Side-chain replacements in a nanobody against a Bacillaceae histone deacetylase

An isoleucine on a strand, a nonpolar side chain in largely polar company, marks this site on a histone deacetylase from Bacillaceae. Nearby lie a loop of asparagines and glutamates and a short stretch of helix. None of these nanobodies was made or assayed; all structures and binding effects are computed.

Target sequence, possibly a single domain: MSGSNLVWYASYGSNLDRNRFLCYIEGGTPTGSSKKEVGCRDKTHPLMEKEIIIPHTLYFAKNADRWNNGGVAFIGHGINNEENTLGRMYLITDEQFKDLVCQENNQISIHMDLEEVIKEQSSTFRKSWYGHIVYLGEQDQHPIFTFTSYWDLREVCYQIPSDEYLSTIIRGIKSTYKISDEDLLTYIMSKEGIKGKLSKEHIANLL

Starting nanobody: QVQLVESGGGLVQPGRSLRLSCAASGYIFNIYYMAWYRQAPGKQRELVASITINGNIKYADSVKGRFTISRDNGKNTVYLQMNSLKPEDTAVYYCNVFKFAYWGQGTQVTVSS

The two are predicted to dock like this:
């Protein structure tokens, strides 16, 4: 079986929404996005799913055509134990993880050495929006990975995400966590790209 | 899944001490952030103290010098040592992990003569 090793893929962005994430596995057009995803070679659904709190700063940046030219989510490279980024992780094959990263990079193939990522804690394989792989630890003897930008949060201008993108994240968080609307509002309002740029009332209407 | 159990609240006279504890269970990763919040009747919930797994600590100005937060990482337990208690400290005290994610049921602290 191609991709015989299992890994946890941790999402902090739109892939918090399981139905949206499954478009990366099976192919298809996610709700709220204008782009059709190719899908993985292996269409098998995740074996397990769990919440994960990510100690990296979440911020919104760039302008994504498929999300109404709004900002999209990234995490900072450094660990910050005061950051409590709400995530969801999926147990998939390392082949599926590579195919997911390829789709996020608009590439047919990439070279990605996950053992090196574990040794170095992170690695940049491509100078792109999602060209940096981060090792987050281990669960049930399977390594946990995510991906983010090759740049760090101090190196980029923050951008307002679209309502569709935010609604996807909100939906994913509500399906993953038992969290009050008040706490979720506070969480979203604190993030760079949103803080000081969108009103409390605007975000509240998306809840 | 994650459960937080607070203990140590009660009724005490001004100037006395209490020690709150909160044990977290059901989460198998390191708990990077643990905190105590409090809410007095008719007021907003406010941060009292927070501590990260690396020992970075923050206190509300109203409790600095009187309260001490600590944690036992092996037991996933956070403590709040409350000295020189004042009537203004009367509130329900809530254990929190991960800032936004998980909350205890709360324990009442009442400071009155």
């Amino acid at each position: 079986m191609s991709g015989s090793n299992l890994v946890w893929y941790a999402s902090y962005g739109s892939n918090l929404d399981r139905n949206r994430f499954l478009c990366y596995i099976e192919g298809g057009t996610p709700t709220g996005s204008s782009k059709k995803e190719v899908g993985c070679r292996d269409k098998t659904h995740p074996l397990m799913e769990k919440e994960i709190i990510i100690p990296h700063t979440l911020y919104f940046a760039k302008n994504a055509d498929r999300w109404n030219n709004g900002g999209v989510a990234f995490i900072g490279h450094g660990i910050n134990n005061e950051e409590n980024t709400l995530g969801r992780m999926y147990l998939i094959t390392d082949e599926q993880f590579k195919d997911l990263v390829c789709q996020e990079n608009n590439q047919i193939s990439i070279h990605m050495d996950l053992e090196e990522v574990i040794k170095e804690q992170s690695s940049t394989f491509r100078k792109s929006w999602y060209g940096h792989i981060v090792y987050l630890g281990e669960q049930d003897q399977h390594p946990i990975f995510t991906f983010t930008s090759y740049w760090d949060l101090r190196e980029v201008c923050y951008q307002i995400p679209s309502d569709e993108y935010l609604s996807t994240i909100i939906r994913g968080i509500k399906s993953t966590y038992k969290i009050s609307d008040e706490d979720l509002l506070t969480y979203i309002m604190s993030k760079e790209g949103i803080k000081g740029k969108l009103s409390k009332e605007h975000i509240a209407n998306l809840l | 899944q994650v459960q937080l159990v607070e203990s140590g609240g009660g009724l005490v006279q001004p100037g006395r001490s209490l020690r709150l504890s909160c044990a977290a269970s059901g989460y198998i990763f390191n708990i990077y952030y643990m905190a105590w919040y409090r809410q007095a009747p008719g007021k907003q919930r406010e941060l009292v103290a927070s501590i990260t797994i690396n020992g970075n600590i923050k206190y509300a100005d109203s409790v600095k010098g009187r309260f001490t937060i600590s944690r036992d990482n092996g037991k996933n337990t956070v403590y709040l040592q409350m000295n020189s208690l004042k009537p203004e400290d009367t509130a329900v005290y809530y254990c929190n992990v991960f800032k936004f994610a998980y909350w205890g049921q709360g324990t009442q602290v009442t400071v009155s003569s």

Numbering runs sequentially along each chain, not by an antibody scheme. That isoleucine is target I53. Replacements are always in the nanobody, and each step modifies the running best, initially the starting design.

Q: CDR1 Y33 rests on target N84, and CDR2 T52 on target N81 and E82. What do Y33I and T52S do?

A: Predicted affinity decreases, and the model finds no reliable pose. Both side chains shrink, which may loosen the fit against the target loop.

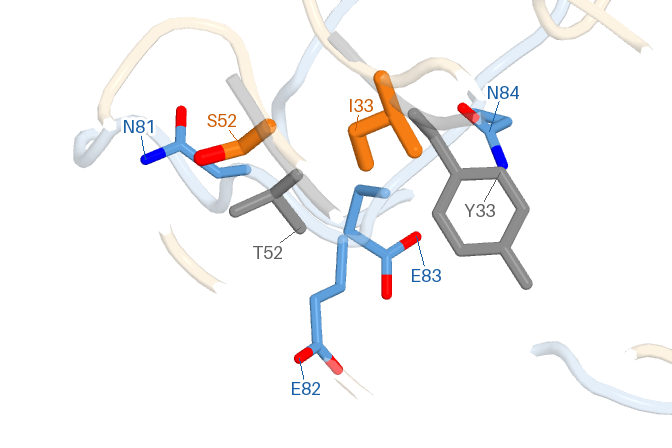
Y33I and T52S near target N81, E82 and N84, with old side chains gray, new ones orange and target residues blue. Each close-up shows one of several predicted models, with close polar atoms joined by dashes; the text counts only contacts that most of the models share.

Q: CDR1 Y32 contacts target P55 and N81, T52 contacts target N81 and E82, and CDR2 K58 forms a salt bridge with that E82. How do Y32H, T52H and K58Y fare?

A: The variant scores below the running best, its placement uncertain. Three loop contacts change at once, so none can be singled out.

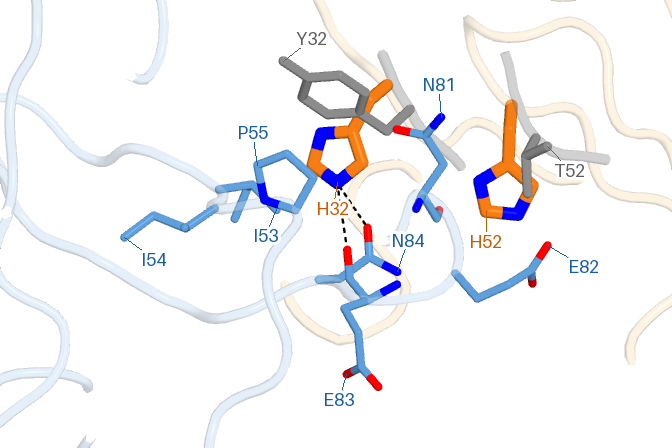
Y32H and T52H near target P55, N81 and E82.

Q: In CDR3, F98 lies against target I53 and N84, and Y102 hydrogen-bonds to target E51. What follows from F98W and Y102H, with T52V beside the target loop?

A: Binding is predicted to weaken, with no dependable pose. Valine lacks threonine's hydroxyl, tryptophan needs more room and histidine has less reach than tyrosine; any could matter.

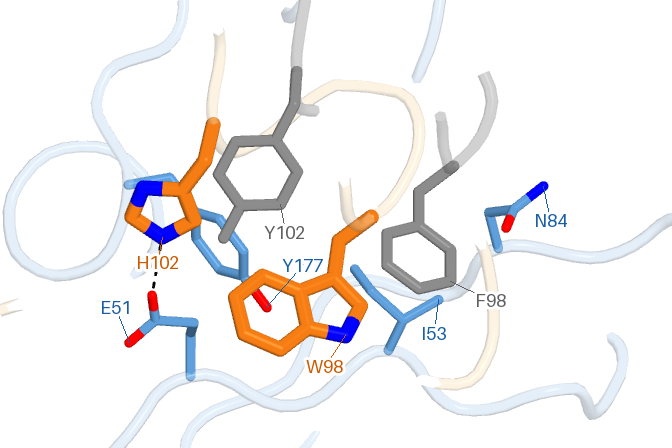
F98W and Y102H near target E51, I53 and N84.

Q: CDR1 F29 touches target I52, M89, Q139 and I144, while Y33 meets target N84. What about F29I with Y33R?

A: This is a predicted loss. Two aromatic rings go, but without a trustworthy pose the cause stays open.

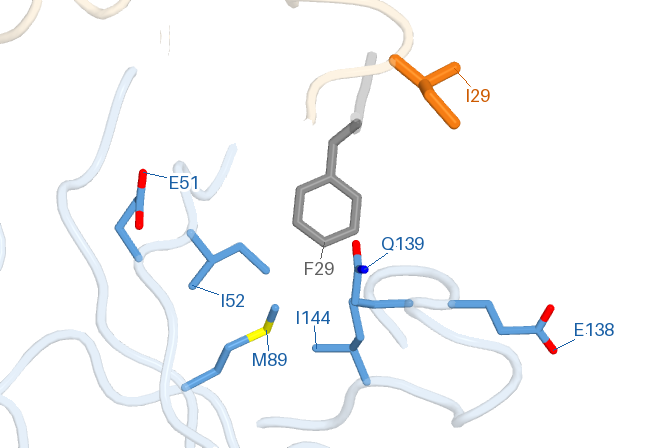
F29I near target I52, M89, Q139 and I144, with the variant laid onto the earlier design's pose.

Q: T52 sits against target N81 and E82. What does T52S do alone?

A: The nanobody is less likely to bind, by the model, and has no clear placement. Threonine's methyl group may help fill the space against the loop. This replacement could account for the first step's loss.

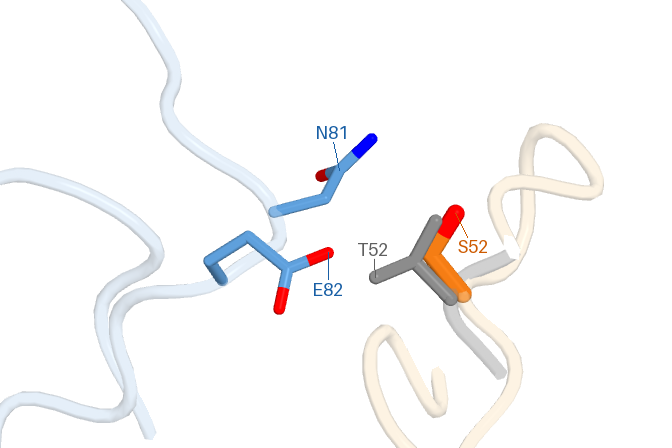
T52S beside target N81 and E82.

Q: CDR1 I28 touches target Q139, F98 covers target I53 and N84, and Y102 bonds to target E51. How do I28R, F98R and Y102K compare?

A: They score below the running best, and the pose is unresolved. Positive charges might seem suited to nearby glutamates, but arginine is probably a poor cover for target I53.

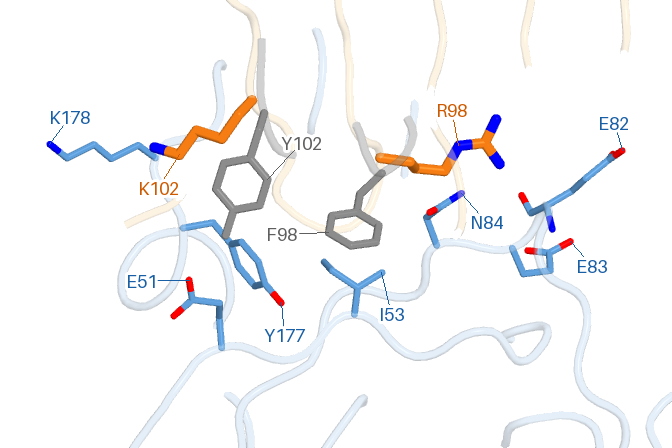
F98R and Y102K near target E51, I53 and N84, with the variant laid onto the earlier design's pose.

Q: CDR1 Y27 hydrogen-bonds to the backbone of target I53, and CDR3 K99 leans on target N84. What comes of Y27I and K99L?

A: Predicted affinity falls, and no convincing complex emerges. Both new side chains are purely nonpolar, perhaps a mismatch for these polar partners.

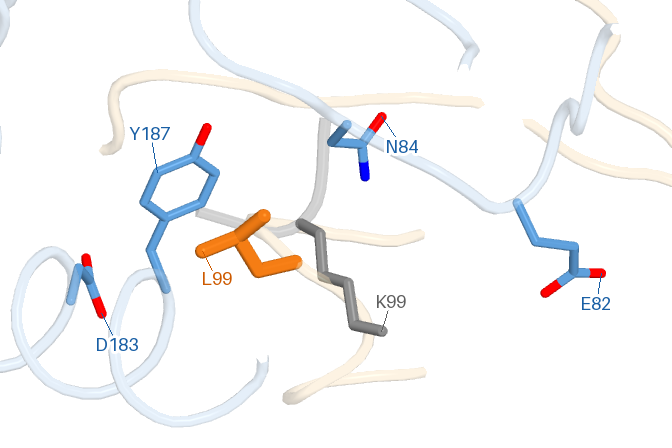
K99L near target E82 and N84.

Q: F98 contacts target I53 and N84. What is the effect of F98L alone?

A: The variant is predicted to bind more weakly, again without a settled pose. Leucine is also nonpolar, so phenylalanine's size and flat shape probably matter.

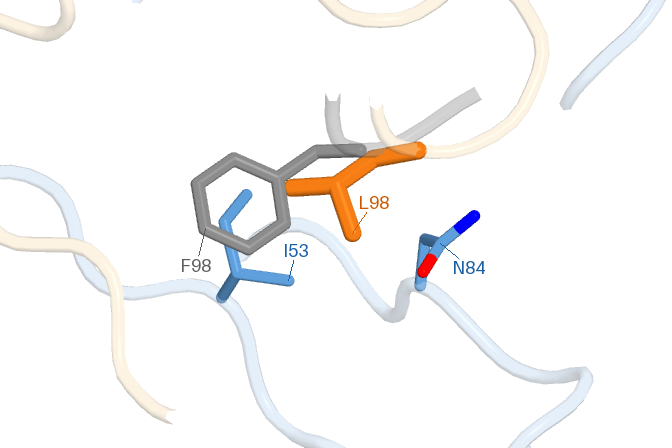
F98L beside target I53 and N84.

Q: Y32 rests on target P55 and N81, and CDR2 N54 only grazes that N81. How do Y32F and N54T do together?

A: The pair gives a predicted loss and an uncertain pose. One replacement removes a hydroxyl and the other adds a branch near the backbone; this step cannot separate them.

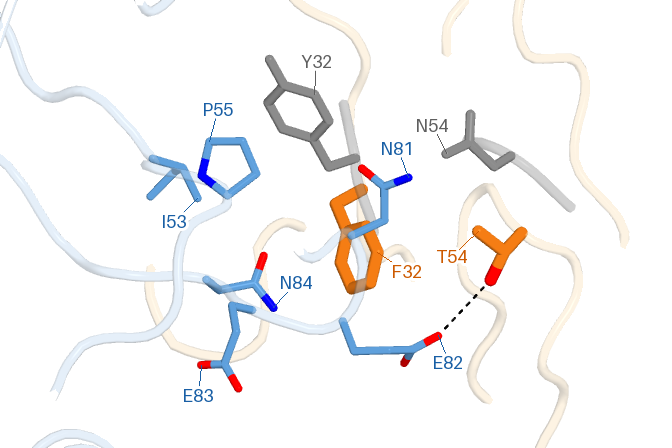
Y32F and N54T near target P55 and N81.

Q: With Y32 still against target P55 and N81, what does Y32F do alone?

A: Predicted affinity increases greatly, and this becomes the running best. F32 keeps both partners and adds target I53, I54 and N84. Nanobody Y33 gains target E82, while F29 slips from target Q139. Without its hydroxyl, the ring probably settles more easily against the nonpolar strand residues. The previous loss therefore points to N54T, at least alongside F32.

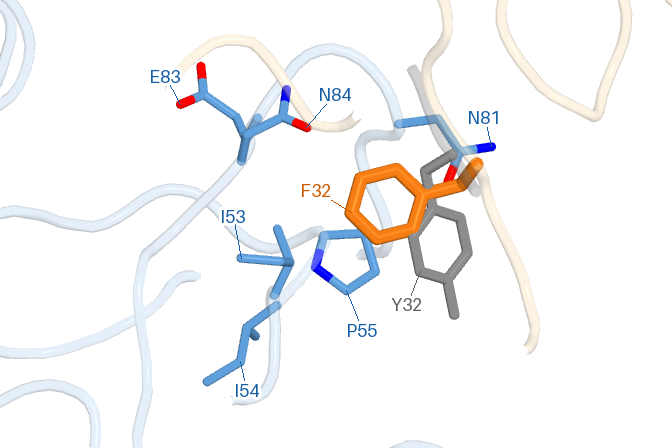
Y32F among target I53, I54, P55, N81 and N84.

Q: Y33 now contacts target E82 and N84, and F98 contacts target I53. What happens with Y33F and F98W?

A: The result is a large predicted loss, with no reliable pose. Y33's polar partners may favor its hydroxyl, or tryptophan may crowd target I53.

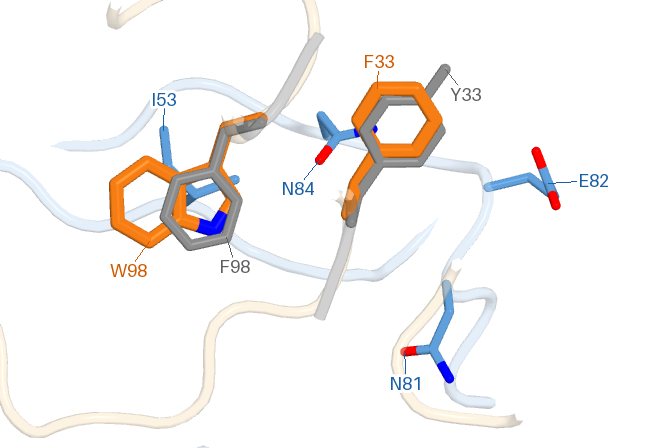
Y33F and F98W near target I53, E82 and N84.

Q: K58 pairs with target E82, and CDR3 A101 just brushes target I53 and K178. Where do K58R and A101L leave the design?

A: It scores below the running best. R58 keeps the salt bridge and L101 reaches target I53, N84 and L86, but nanobody Y33 and K99 both lose target N84. Leucine may be displacing more useful contacts than it makes.

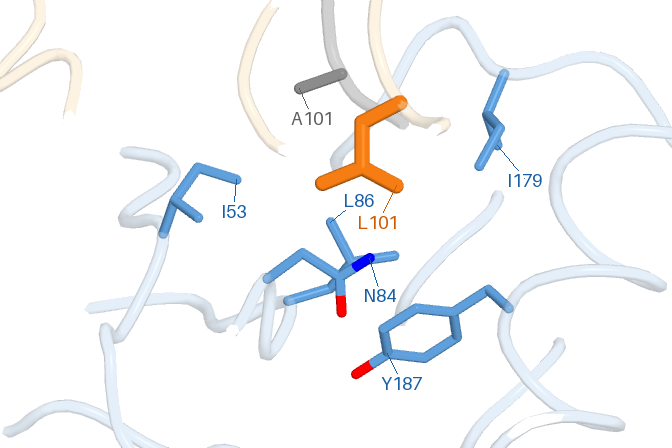
A101L near target I53, N84 and L86.

Q: F29 now scarcely meets target Q139, N54 grazes target N81, and K58 pairs with target E82. What do F29Q, N54D and K58N bring?

A: The nanobody is predicted to bind more tightly, and all three are carried forward. Q29 lies against target I52 and I53 and hydrogen-bonds to the latter's backbone. D54 hydrogen-bonds to target N81, and N58 to target E82. Nanobody Y27 also gains target K50, and F100 target D183. Well-placed hydrogen bonds plausibly outweigh the lost salt bridge, though the credit cannot be divided.

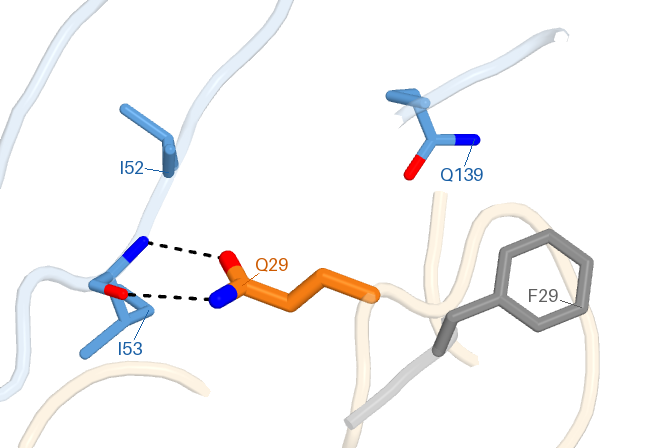
F29Q near target I52, I53 and Q139.

Q: Y27 rests on target K50, and I28 now hardly reaches target Q139. What is expected of Y27F and I28Y?

A: A predicted gain makes this the running best. F27 has no lasting target contact, but Y28 lies across target K50, E51 and Q139, hydrogen-bonding to both the backbone and side chain of E51. Contact with target D183 is lost by nanobody F100 and strengthened at framework W103, which now also presses against it. Tyrosine's ring and hydroxyl seem suited to this strand, though I28Y is not tried alone.

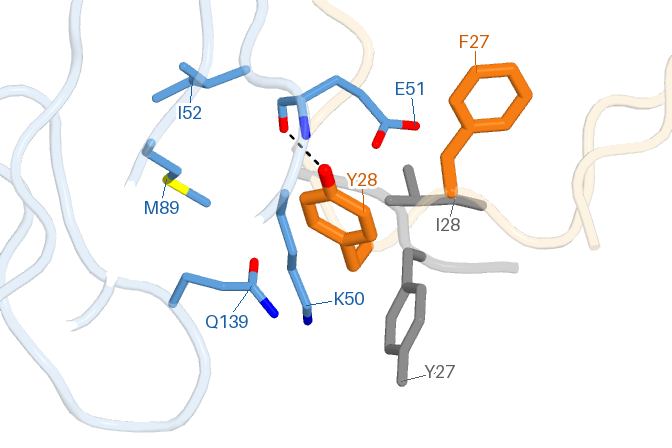
I28Y and Y27F near target K50, E51 and Q139.

Q: Y28 holds target K50, E51 and Q139, Q29 holds target I52 and I53, and F32 meets target I53, P55, N81 and N84. What results from Y28I, Q29F and F32Y?

A: Predicted affinity drops sharply, and the pose becomes uncertain. Restoring these starting residues removes side chains that hydrogen-bond to the strand and returns the hydroxyl to position 32, all plausible costs.

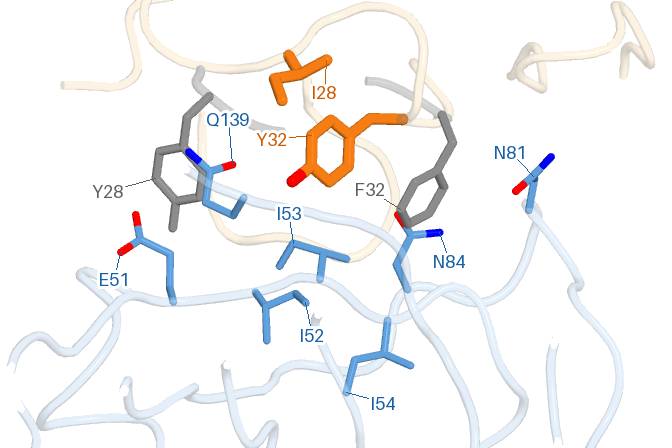
F32Y and Y28I near target E51, I53 and N81, with the variant laid onto the earlier design's pose.

Q: D54 bonds to target N81, and F98 covers target I53. How do D54L and F98T fare?

A: The variant is far less likely to bind, by the model, and lacks a dependable pose. Leucine cannot make aspartate's hydrogen bond, and threonine probably leaves target I53 poorly covered.

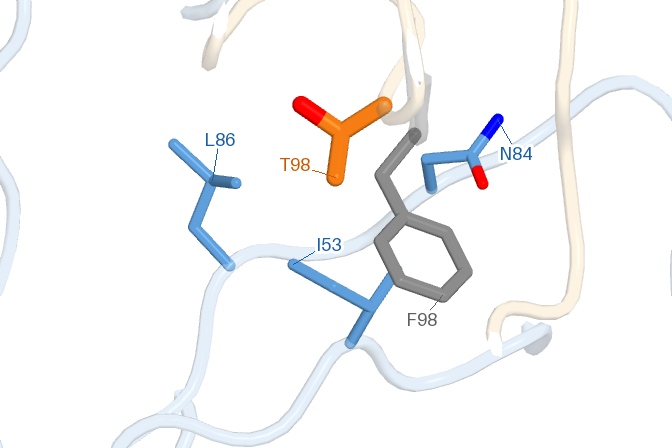
F98T near target I53, N84 and L86.

Q: Y28 spans target K50, E51 and Q139, F32 sits between target I53 and the loop, and T52 touches target N81 and E82. What do Y28S, F32W and T52E do?

A: The design scores far below the running best. S28 makes only a hydrogen bond to target Q139. W32 touches target I53, I54, P55 and N81, and hydrogen-bonds to target N84 and the N81 backbone. E52 retains target N81 but brings negative charge close to target E82, while nanobody D54 and N56 lose their hydrogen bonds to the loop. Repulsion and the lost grip on target E51 probably outweigh anything tryptophan adds.

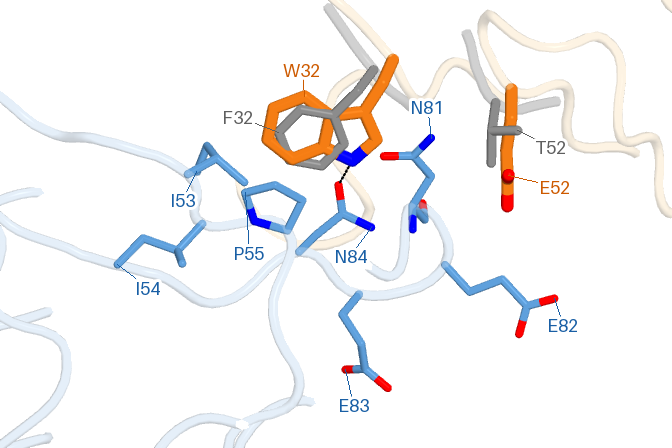
F32W and T52E near target I53, N81, E82 and N84.

The best design overall carries Y27F, I28Y, F29Q, Y32F, N54D and K58N. It is predicted to bind far more tightly than the start, with a confidently modelled interface.

Final nanobody: QVQLVESGGGLVQPGRSLRLSCAASGFYQNIFYMAWYRQAPGKQRELVASITIDGNINYADSVKGRFTISRDNGKNTVYLQMNSLKPEDTAVYYCNVFKFAYWGQGTQVTVSS

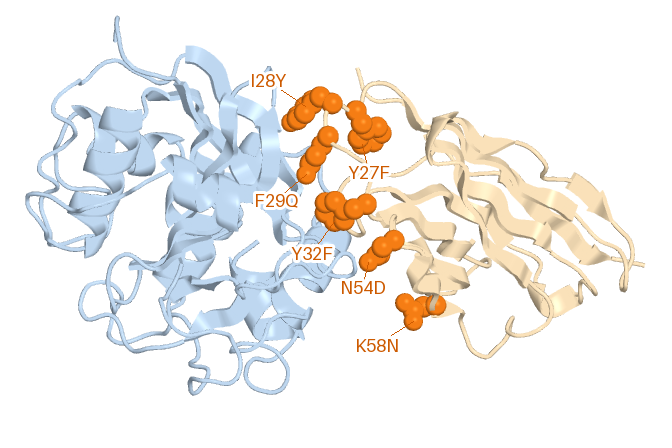
The whole final complex, with the target pale blue, the nanobody pale orange and side chains that differ from the start as orange spheres.

Along the target strand from K50 to I53, the predictions favor side chains that combine packing with hydrogen bonds: nanobody Y28, Q29 and Y102. Over target I53 they favor phenylalanine at nanobody positions 32 and 98. The target loop from N81 to N84 suits compact polar residues, namely nanobody T52, D54, N56 and N58, flanked by Y33 and K99. At the helix, nanobody F100 covers target T186 and Y187, while framework R45 and W103 engage target D183, although no step tests these three.

The predictions disfavor tyrosine at nanobody position 32, serine at 52 and leucine at 98. Less certainly, since these replacements come in combinations, they argue against threonine or leucine at 54, tryptophan at 98, extra bulk at 101 and a negative charge at 52 facing target E82.